Biochemist: An arginine sits on a strand of this target, with hydrophobic side chains nearby. The protein is an antibiotic biosynthesis monooxygenase from an Acidimicrobiaceae bacterium, possibly just one domain, and the binder is an antibody Fv.

Target: MLIVAGTINVDPADVPLLRAAAALMMAATHQEPGNIEYVFSVSVADPGNVQIFEIWESADDLEKHFTLPHMATFQSTLKELTITGRALHRYEVASSEPM

Starting Fv: VH: QVQLPESGPRLVKPSETLSLTCSVSGETIGGFDVEWTWIRQHPGKGLEWIGNIEGPIFTFYSPSLKTRLTISIDTSKNQFYLRLNSATAADTAVYYCARGLLRGPSPKHNYFAMDVWGQGTTVTVSS VL: DIVMTQSPLSLPVTPGEPASISCRSSQSVKNSDGEIPVDWYLQKPGQSPQLLIYLASNRFSGVPDRFSGSGSGTYFTLKISRVEAEDVGVYYCMQNLQTPPTFGQGTKVEIK

Predicted complex (target, then binder):
Amino acid sequence: MLIVAGTINVDPADVPLLRAAAALMMAATHQEPGNIEYVFSVSVADPGNVQIFEIWESADDLEKHFTLPHMATFQSTLKELTITGRALHRYEVASSEPM
Amino acid sequence: QVQLPESGPRLVKPSETLSLTCSVSGETIGGFDVEWTWIRQHPGKGLEWIGNIEGPIFTFYSPSLKTRLTISIDTSKNQFYLRLNSATAADTAVYYCARGLLRGPSPKHNYFAMDVWGQGTTVTVSS
Amino acid sequence: DIVMTQSPLSLPVTPGEPASISCRSSQSVKNSDGEIPVDWYLQKPGQSPQLLIYLASNRFSGVPDRFSGSGSGTYFTLKISRVEAEDVGVYYCMQNLQTPPTFGQGTKVEIK
Repeated sequence: MLIVAGTINVDPADVPLLRAAAALMMAATHQEPGNIEYVFSVSVADPGNVQIFEIWESADDLEKHFTLPHMATFQSTLKELTITGRALHRYEVASSEPM
Repeated sequence: QVQLPESGPRLVKPSETLSLTCSVSGETIGGFDVEWTWIRQHPGKGLEWIGNIEGPIFTFYSPSLKTRLTISIDTSKNQFYLRLNSATAADTAVYYCARGLLRGPSPKHNYFAMDVWGQGTTVTVSS
Repeated sequence: DIVMTQSPLSLPVTPGEPASISCRSSQSVKNSDGEIPVDWYLQKPGQSPQLLIYLASNRFSGVPDRFSGSGSGTYFTLKISRVEAEDVGVYYCMQNLQTPPTFGQGTKVEIK
């Protein structure tokens, strides 16, 4: 089980375009068999800061995700944004339990 | 040892597509701690960043090339690619691929430094 | 785009003497965690570029300790404490705070 988490920073003027594309990306990604969670969130404190949180069953599921048509569509939108920073990390989950 | 040989046609006709391959050995391409970069150097000039693919999904392009440029990755072949449409004589350069490895302690900012470079391949755009 | 301006563009050196190359940015190069994403590269004659310094002041593995980097804000310096013949080539600073990453024009270091 893997977590992908972090942020991207965009020009705040580009957030509406990102939000529309992210909505379609989330809807399509939730249909993928190995996807457990896939969320884009806009930071309340910094409107150009977009939080990303993903949970995947396996590394193979995540790798397949990068080959799918909705990923290519989303990448086309990213090319039109002014991205000013990014930090994404992949975490291997040692254990997980309900609280 | 990571190596990044560039390959592709050395001569490209004006208006045709410039296509280059970077073959990665010594490491599996597709990790989140690396970004794969294209840099060029015009005859007698300095270095110019063209674009990269950061992790498996984020592509970033030089604004001056953005409308003609595609960078892609094929993890099954362990290769990444440069495609520059509508080539002109101004695209004549030595083209390098490079690995950016994640550096620095910040969990909030991915910072990559280009610690491995290919040998470079000269591409001439001429009739 | 952040413009990186190097000085001098040509630097004739005598082996054994110190050398210094400066780089100025058109705006501050510092992220919100205080990191300074300015790198220095050396391109020896007929070779690919090689990394010397990353994050303004960190020496890359295998780079001799005669090389040092410093600076903050808009002014950055690469110093060679004692130039050797193998240090000839073109030195580039680069900022990687913002896309597109941008290089300085290069400083050609050569034996006089």

Structural biologist: Every structure and outcome here is predicted, with no binding measured. Numbering runs sequentially along each chain. Antibody residues carry HC or LC, for heavy or light chain, and unmarked residues are the target's. The best design so far is the reference.

Biochemist: What does HC E54Y + N110V do?

Structural biologist: It underperforms in silico. Neither the starting Fv nor this CDR-H2 and CDR-H3 mutant docks convincingly, so contacts can't explain why.

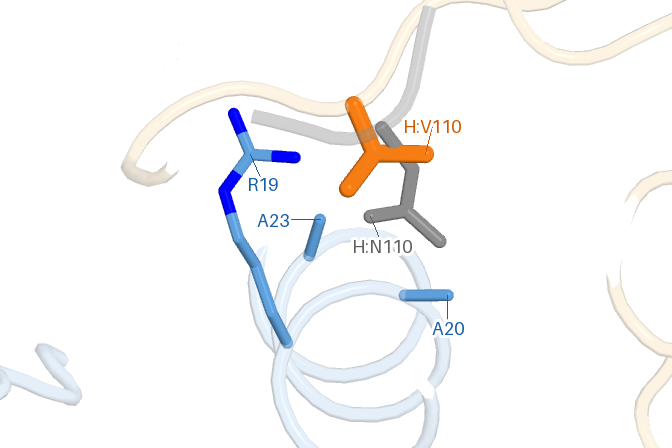
HC N110V with target Arg19, Ala20 and Ala23, the old binder overlaid on the new pose; close-ups show old side chains gray, new ones orange and target residues blue. In every panel, a dashed line is a polar contact in that particular model; the text follows the consensus of the predictions, so the two can differ.

Biochemist: And HC E35D + LC T99V?

Structural biologist: A predicted gain, making it the reference. A credible pose emerges, with LC Val99 in CDR-L3 grazing Ile83, plausibly a suitable neighbor now that the hydroxyl is gone. HC Asp35 in CDR-H1 has no consistent contact, but either change could be responsible.

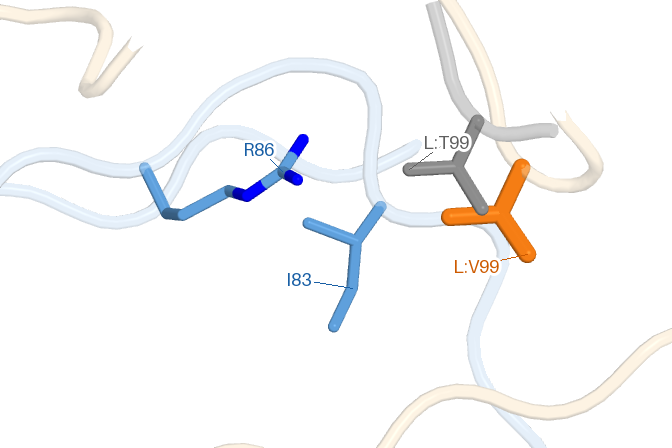
LC T99V with target Ile83 and Arg86.

Biochemist: How about HC T28S + G30T, in CDR-H1?

Structural biologist: This ranks higher, and both changes stay. HC position 28 remains uninvolved, while HC Thr30 brushes Glu63, which the glycine doesn't. HC Phe32 also picks up Val4, and framework HC Lys66 meets Lys79, so the benefit may be indirect.

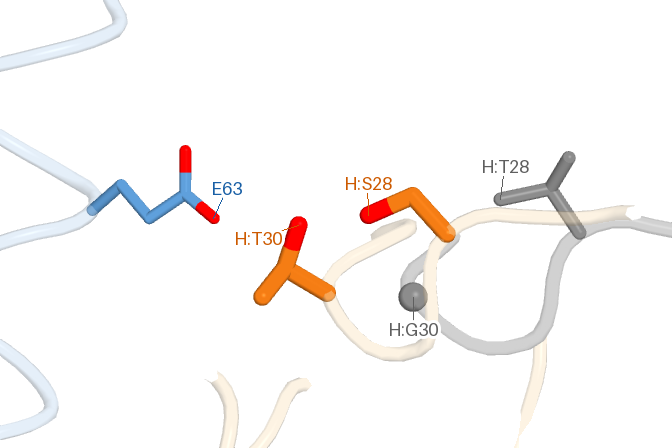
HC G30T and T28S with target Glu63.

Biochemist: HC T30N + Y61R?

Structural biologist: A large predicted loss, with no reliable pose. In the reference, HC Thr30 skims Glu63 and HC Tyr61 in CDR-H2 lies against Lys79. Arginine would put like charges together there, one possible reason.

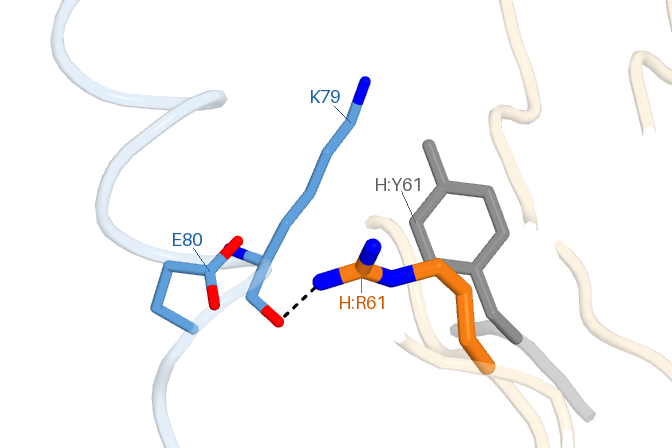
HC Y61R with target Lys79 and Glu80.

Biochemist: What happens with HC F60W + S106Y?

Structural biologist: It is predicted to bind far more weakly, and its placement becomes uncertain. HC Phe60 in CDR-H2 normally rests on Ile83 and Arg86, and HC Ser106 in CDR-H3 just reaches His89. Both replacements are bigger, so crowding is conceivable.

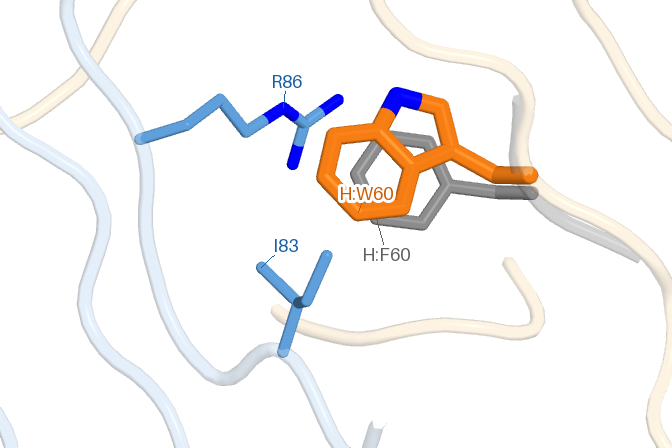
HC F60W with target Ile83 and Arg86.

Biochemist: And HC E54V + F58N, in CDR-H2?

Structural biologist: That ranks much lower, without a dependable pose. It gives up the salt bridge from HC Glu54 to Arg86, and the HC Phe58 ring nestled among Ile8, Leu78, Arg86 and Leu88. A small polar amide probably suits those mostly greasy surroundings poorly.

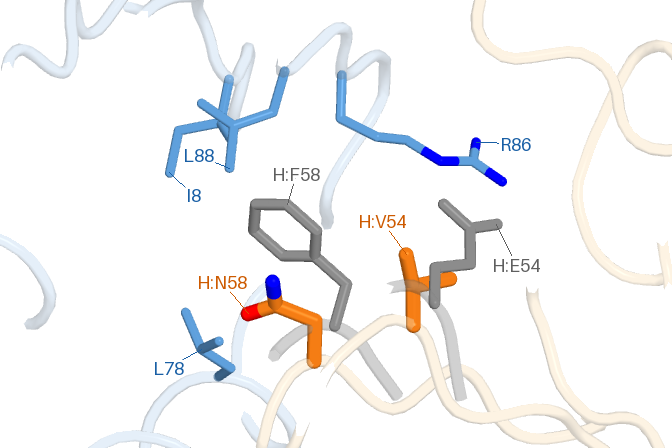
HC F58N and E54V with target Ile8, Leu78, Arg86 and Leu88, the mutant overlaid on the earlier design's pose.

Biochemist: What about HC F60W + N110D?

Structural biologist: It underperforms in silico. HC Trp60 keeps both of the phenylalanine's partners, so tryptophan can fit. Like the asparagine, HC Asp110 touches Ala87 and hydrogen-bonds to the Leu88 backbone, and it adds bonds to His89 and, backbone to backbone, Arg86. The contacts don't explain this drop.

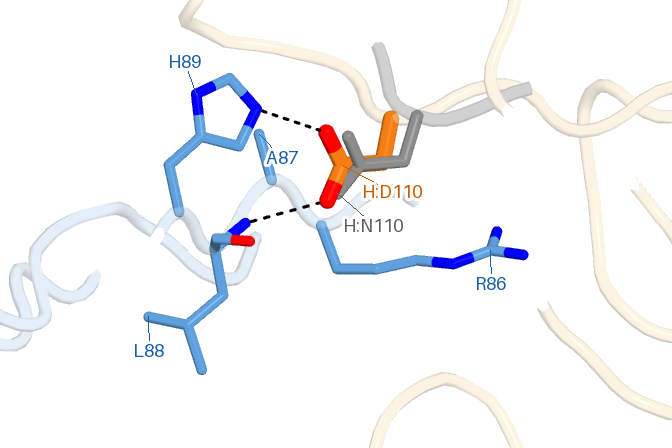
HC N110D with target Arg86, Ala87, Leu88 and His89.

Biochemist: HC E54T + N110L?

Structural biologist: This is predicted to diminish binding sharply, and no clear pose remains. Threonine can't form the Arg86 salt bridge, and leucine's side chain can't hydrogen-bond to the Leu88 backbone. Either could matter.

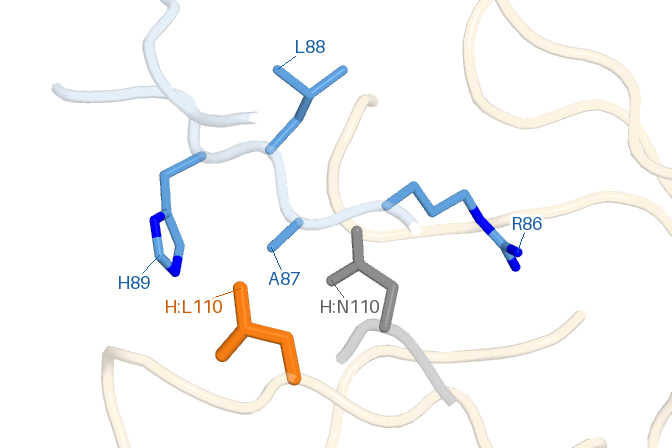
HC N110L with target Arg86, Ala87, Leu88 and His89.

Biochemist: How does HC F32L + T59N fare?

Structural biologist: It ranks lower. HC Phe32 spans Val4, Leu62, Phe66 and Arg90, whereas leucine reaches only Val4 and Phe66, suggesting the broad ring helps. HC position 59 in CDR-H2 grazes Gln75 either way, but HC Lys66 and HC Leu69 lose their backbone hydrogen bonds to Lys79.

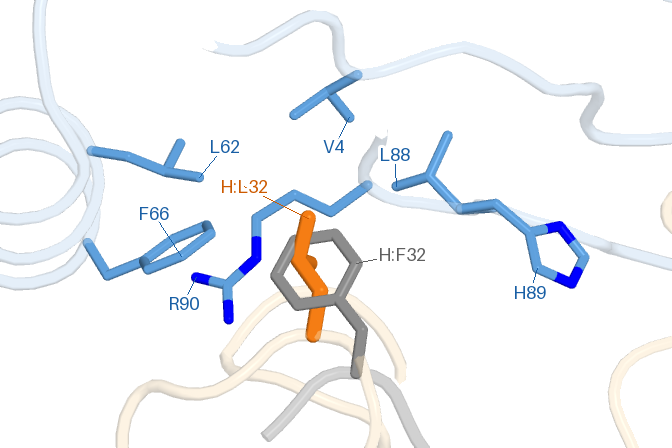
HC F32L with target Val4, Leu62, Phe66, Leu88, His89 and Arg90.

Biochemist: And HC F32I + N110F?

Structural biologist: A predicted loss, with the docking unresolved. Isoleucine may cover less than the HC Phe32 ring does, and phenylalanine lacks the amide that HC Asn110 offers the Leu88 backbone.

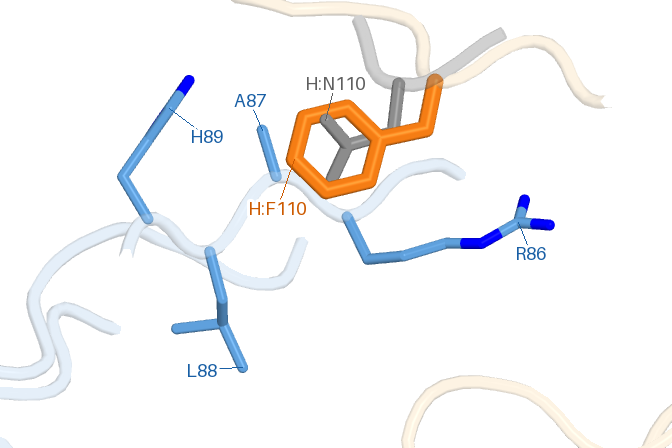
HC N110F with target Arg86, Ala87, Leu88 and His89.

Biochemist: HC P56H + N110W?

Structural biologist: It underperforms badly in silico and finds no convincing position. HC Pro56 in CDR-H2 sits against Phe66, with a backbone hydrogen bond to Gln75. Added bulk there, or beside Ala87 and Leu88, may be hard to accommodate.

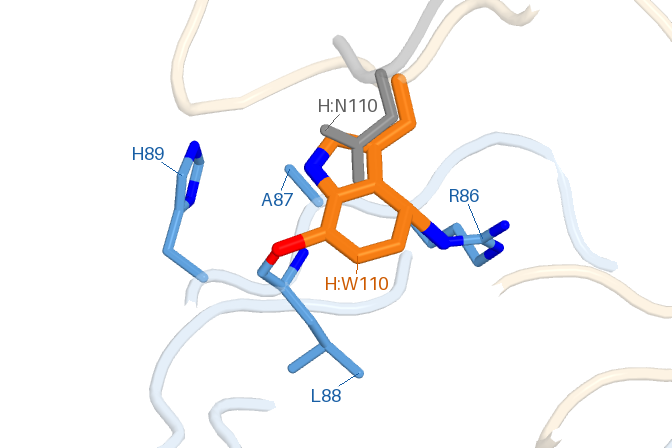
HC N110W with target Arg86, Ala87, Leu88 and His89.

Biochemist: What of HC F58M + F60Y?

Structural biologist: Weaker binding is predicted, and the pose is unreliable. Flexible methionine may fill the space by Ile8 and Leu78 less well than a ring, while tyrosine could bring a hydroxyl near nonpolar Ile83.

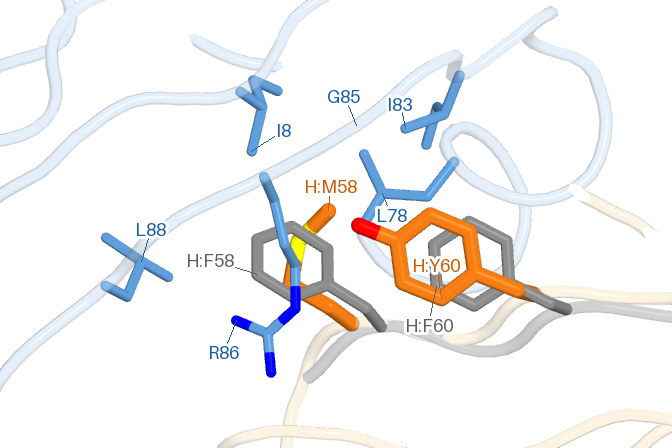
HC F58M and F60Y with target Ile8, Leu78, Ile83, Gly85, Arg86 and Leu88.

Biochemist: And HC E54F + L102D?

Structural biologist: It outperforms in silico and becomes the reference. HC Phe54 trades the salt bridge for packing against Arg86 and Leu88, and HC Asp35 takes over pairing with Arg86. That handover may distinguish it from the valine and threonine mutants, though their partner changes differ too. In CDR-H3, HC Asp102 lightly contacts His89, where leucine has no steady partner. HC Ile57 also gains Met71, and HC Phe58 gains Ile52.

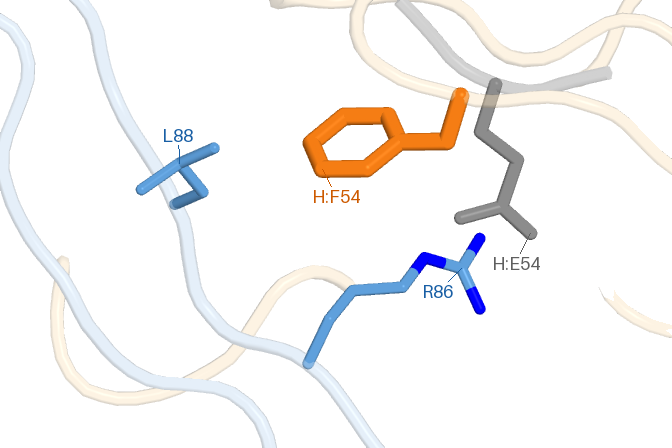
HC E54F with target Arg86 and Leu88.

Biochemist: How about HC T30H + Y61P?

Structural biologist: That ranks lower. HC Thr30 by now hydrogen-bonds to Glu63 and touches Phe66, and histidine keeps only Glu63. Proline abandons the tyrosine's contact with Lys79 and may distort the loop. Other contacts shift both ways, with HC Phe58 losing Ile52.

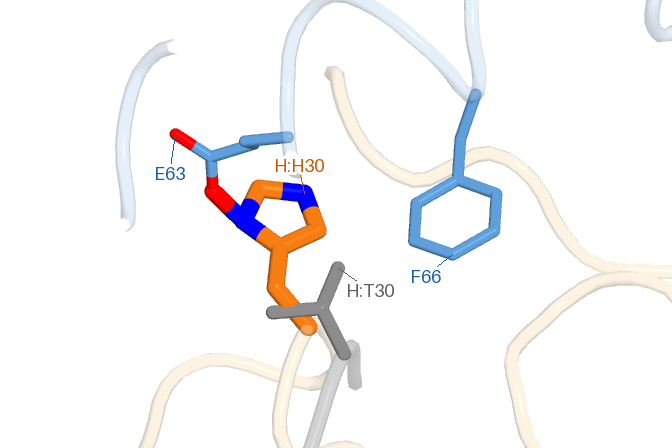
HC T30H with target Glu63 and Phe66.

Biochemist: HC P56G + LC P101W?

Structural biologist: This is predicted to boost binding, so both are carried forward. HC Gly56 only skims the proline's partners, Phe66 and Gln75, and LC Trp101 in CDR-L3 newly brushes Arg86. Hydrogen bonds to Glu63 and Lys79 go, but HC Ile57 gains Leu78, and HC Phe58 gains Phe40 and Ile83. Perhaps a more flexible CDR-H2 seats better, although the tryptophan may contribute.

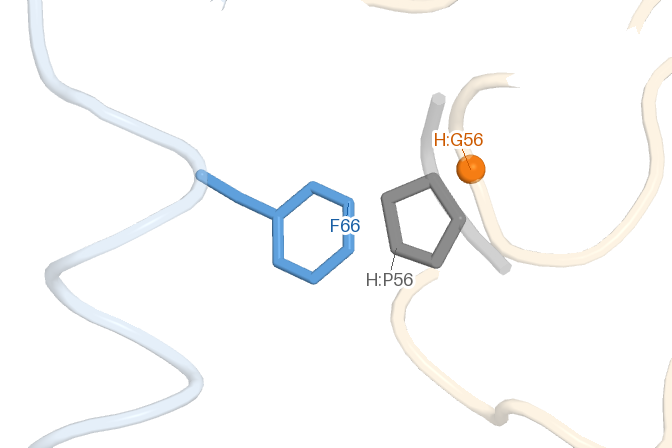
HC P56G with target Phe66.

Biochemist: And HC S106A + N110Q?

Structural biologist: It is predicted to bind more weakly. Alanine drops the serine's faint His89 contact. HC Asn110 now hydrogen-bonds to His89 and the backbones of Ala87 and Leu88, and glutamine, perhaps too long, keeps only the Leu88 bond. HC Asp102 loses its own bond to His89 too.

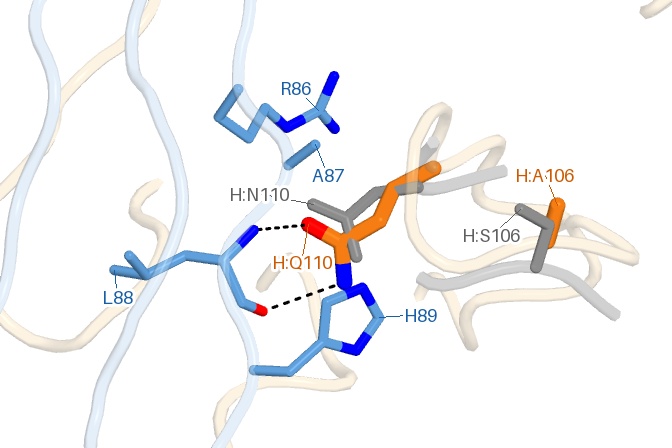
HC N110Q and S106A with target Arg86, Ala87, Leu88 and His89.

Biochemist: What does HC F58L + D102E do?

Structural biologist: It brings a predicted loss. HC Phe58 fits among Ile8, Phe40, Ile52, Leu78 and Ile83, whereas leucine only grazes Ile8, Leu78, Arg86 and Leu88. Glutamate preserves the aspartate's His89 hydrogen bond, so I suspect the missing ring, though HC Pro107 also loses its backbone bond to His89.

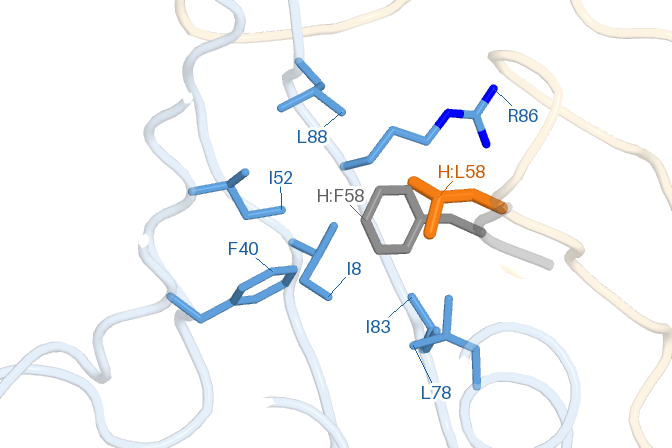
HC F58L with target Ile8, Phe40, Ile52, Leu78, Ile83, Arg86 and Leu88.

Biochemist: Which design comes out best?

Structural biologist: The one with HC T28S + G30T + E35D + E54F + P56G + L102D and LC T99V + P101W. It ranks far higher than the start, with moderate confidence in the predicted interface.

Final Fv: VH: QVQLPESGPRLVKPSETLSLTCSVSGESITGFDVDWTWIRQHPGKGLEWIGNIFGGIFTFYSPSLKTRLTISIDTSKNQFYLRLNSATAADTAVYYCARGLDRGPSPKHNYFAMDVWGQGTTVTVSS VL: DIVMTQSPLSLPVTPGEPASISCRSSQSVKNSDGEIPVDWYLQKPGQSPQLLIYLASNRFSGVPDRFSGSGSGTYFTLKISRVEAEDVGVYYCMQNLQVPWTFGQGTKVEIK

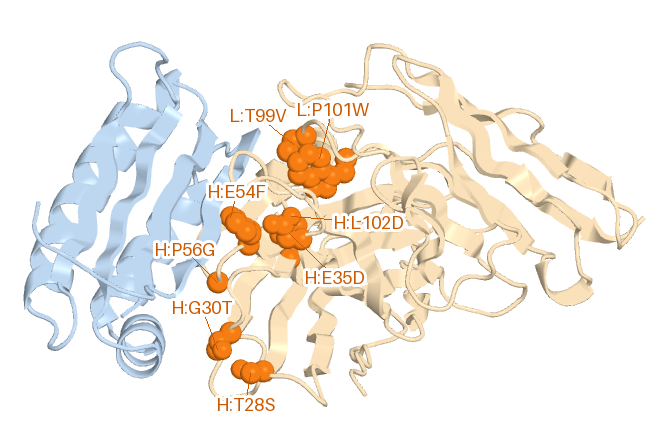
The final complex, with the target pale blue, the binder pale orange and side chains that differ from the start as orange spheres.

Biochemist: So what does this target want?

Structural biologist: The predictions favor surrounding Arg86 with an acid, HC Asp35, and aromatic rings, HC Phe54, Phe60 and Phe112. They favor phenylalanine at HC 58 for the hydrophobic cluster around Ile8 and Phe40, and at HC 32 against Leu62, Phe66 and Arg90. Alongside, HC Ile57 covers Phe66, Met71 and Leu78, with glycine preceding it.

The strand from Ala87 to His89 appears to want short polar partners, HC Asn110 and Asp102. Along the stretch from Lys79 to Thr84, HC Tyr61 and LC Val99 supply packing, and HC Lys66 bonds to the backbone.

The predictions argue against removing the rings at HC 32, 58 or 61, or replacing HC Asn110, even with its close relatives. Since every mutant pairs two changes, each single-position preference remains an inference.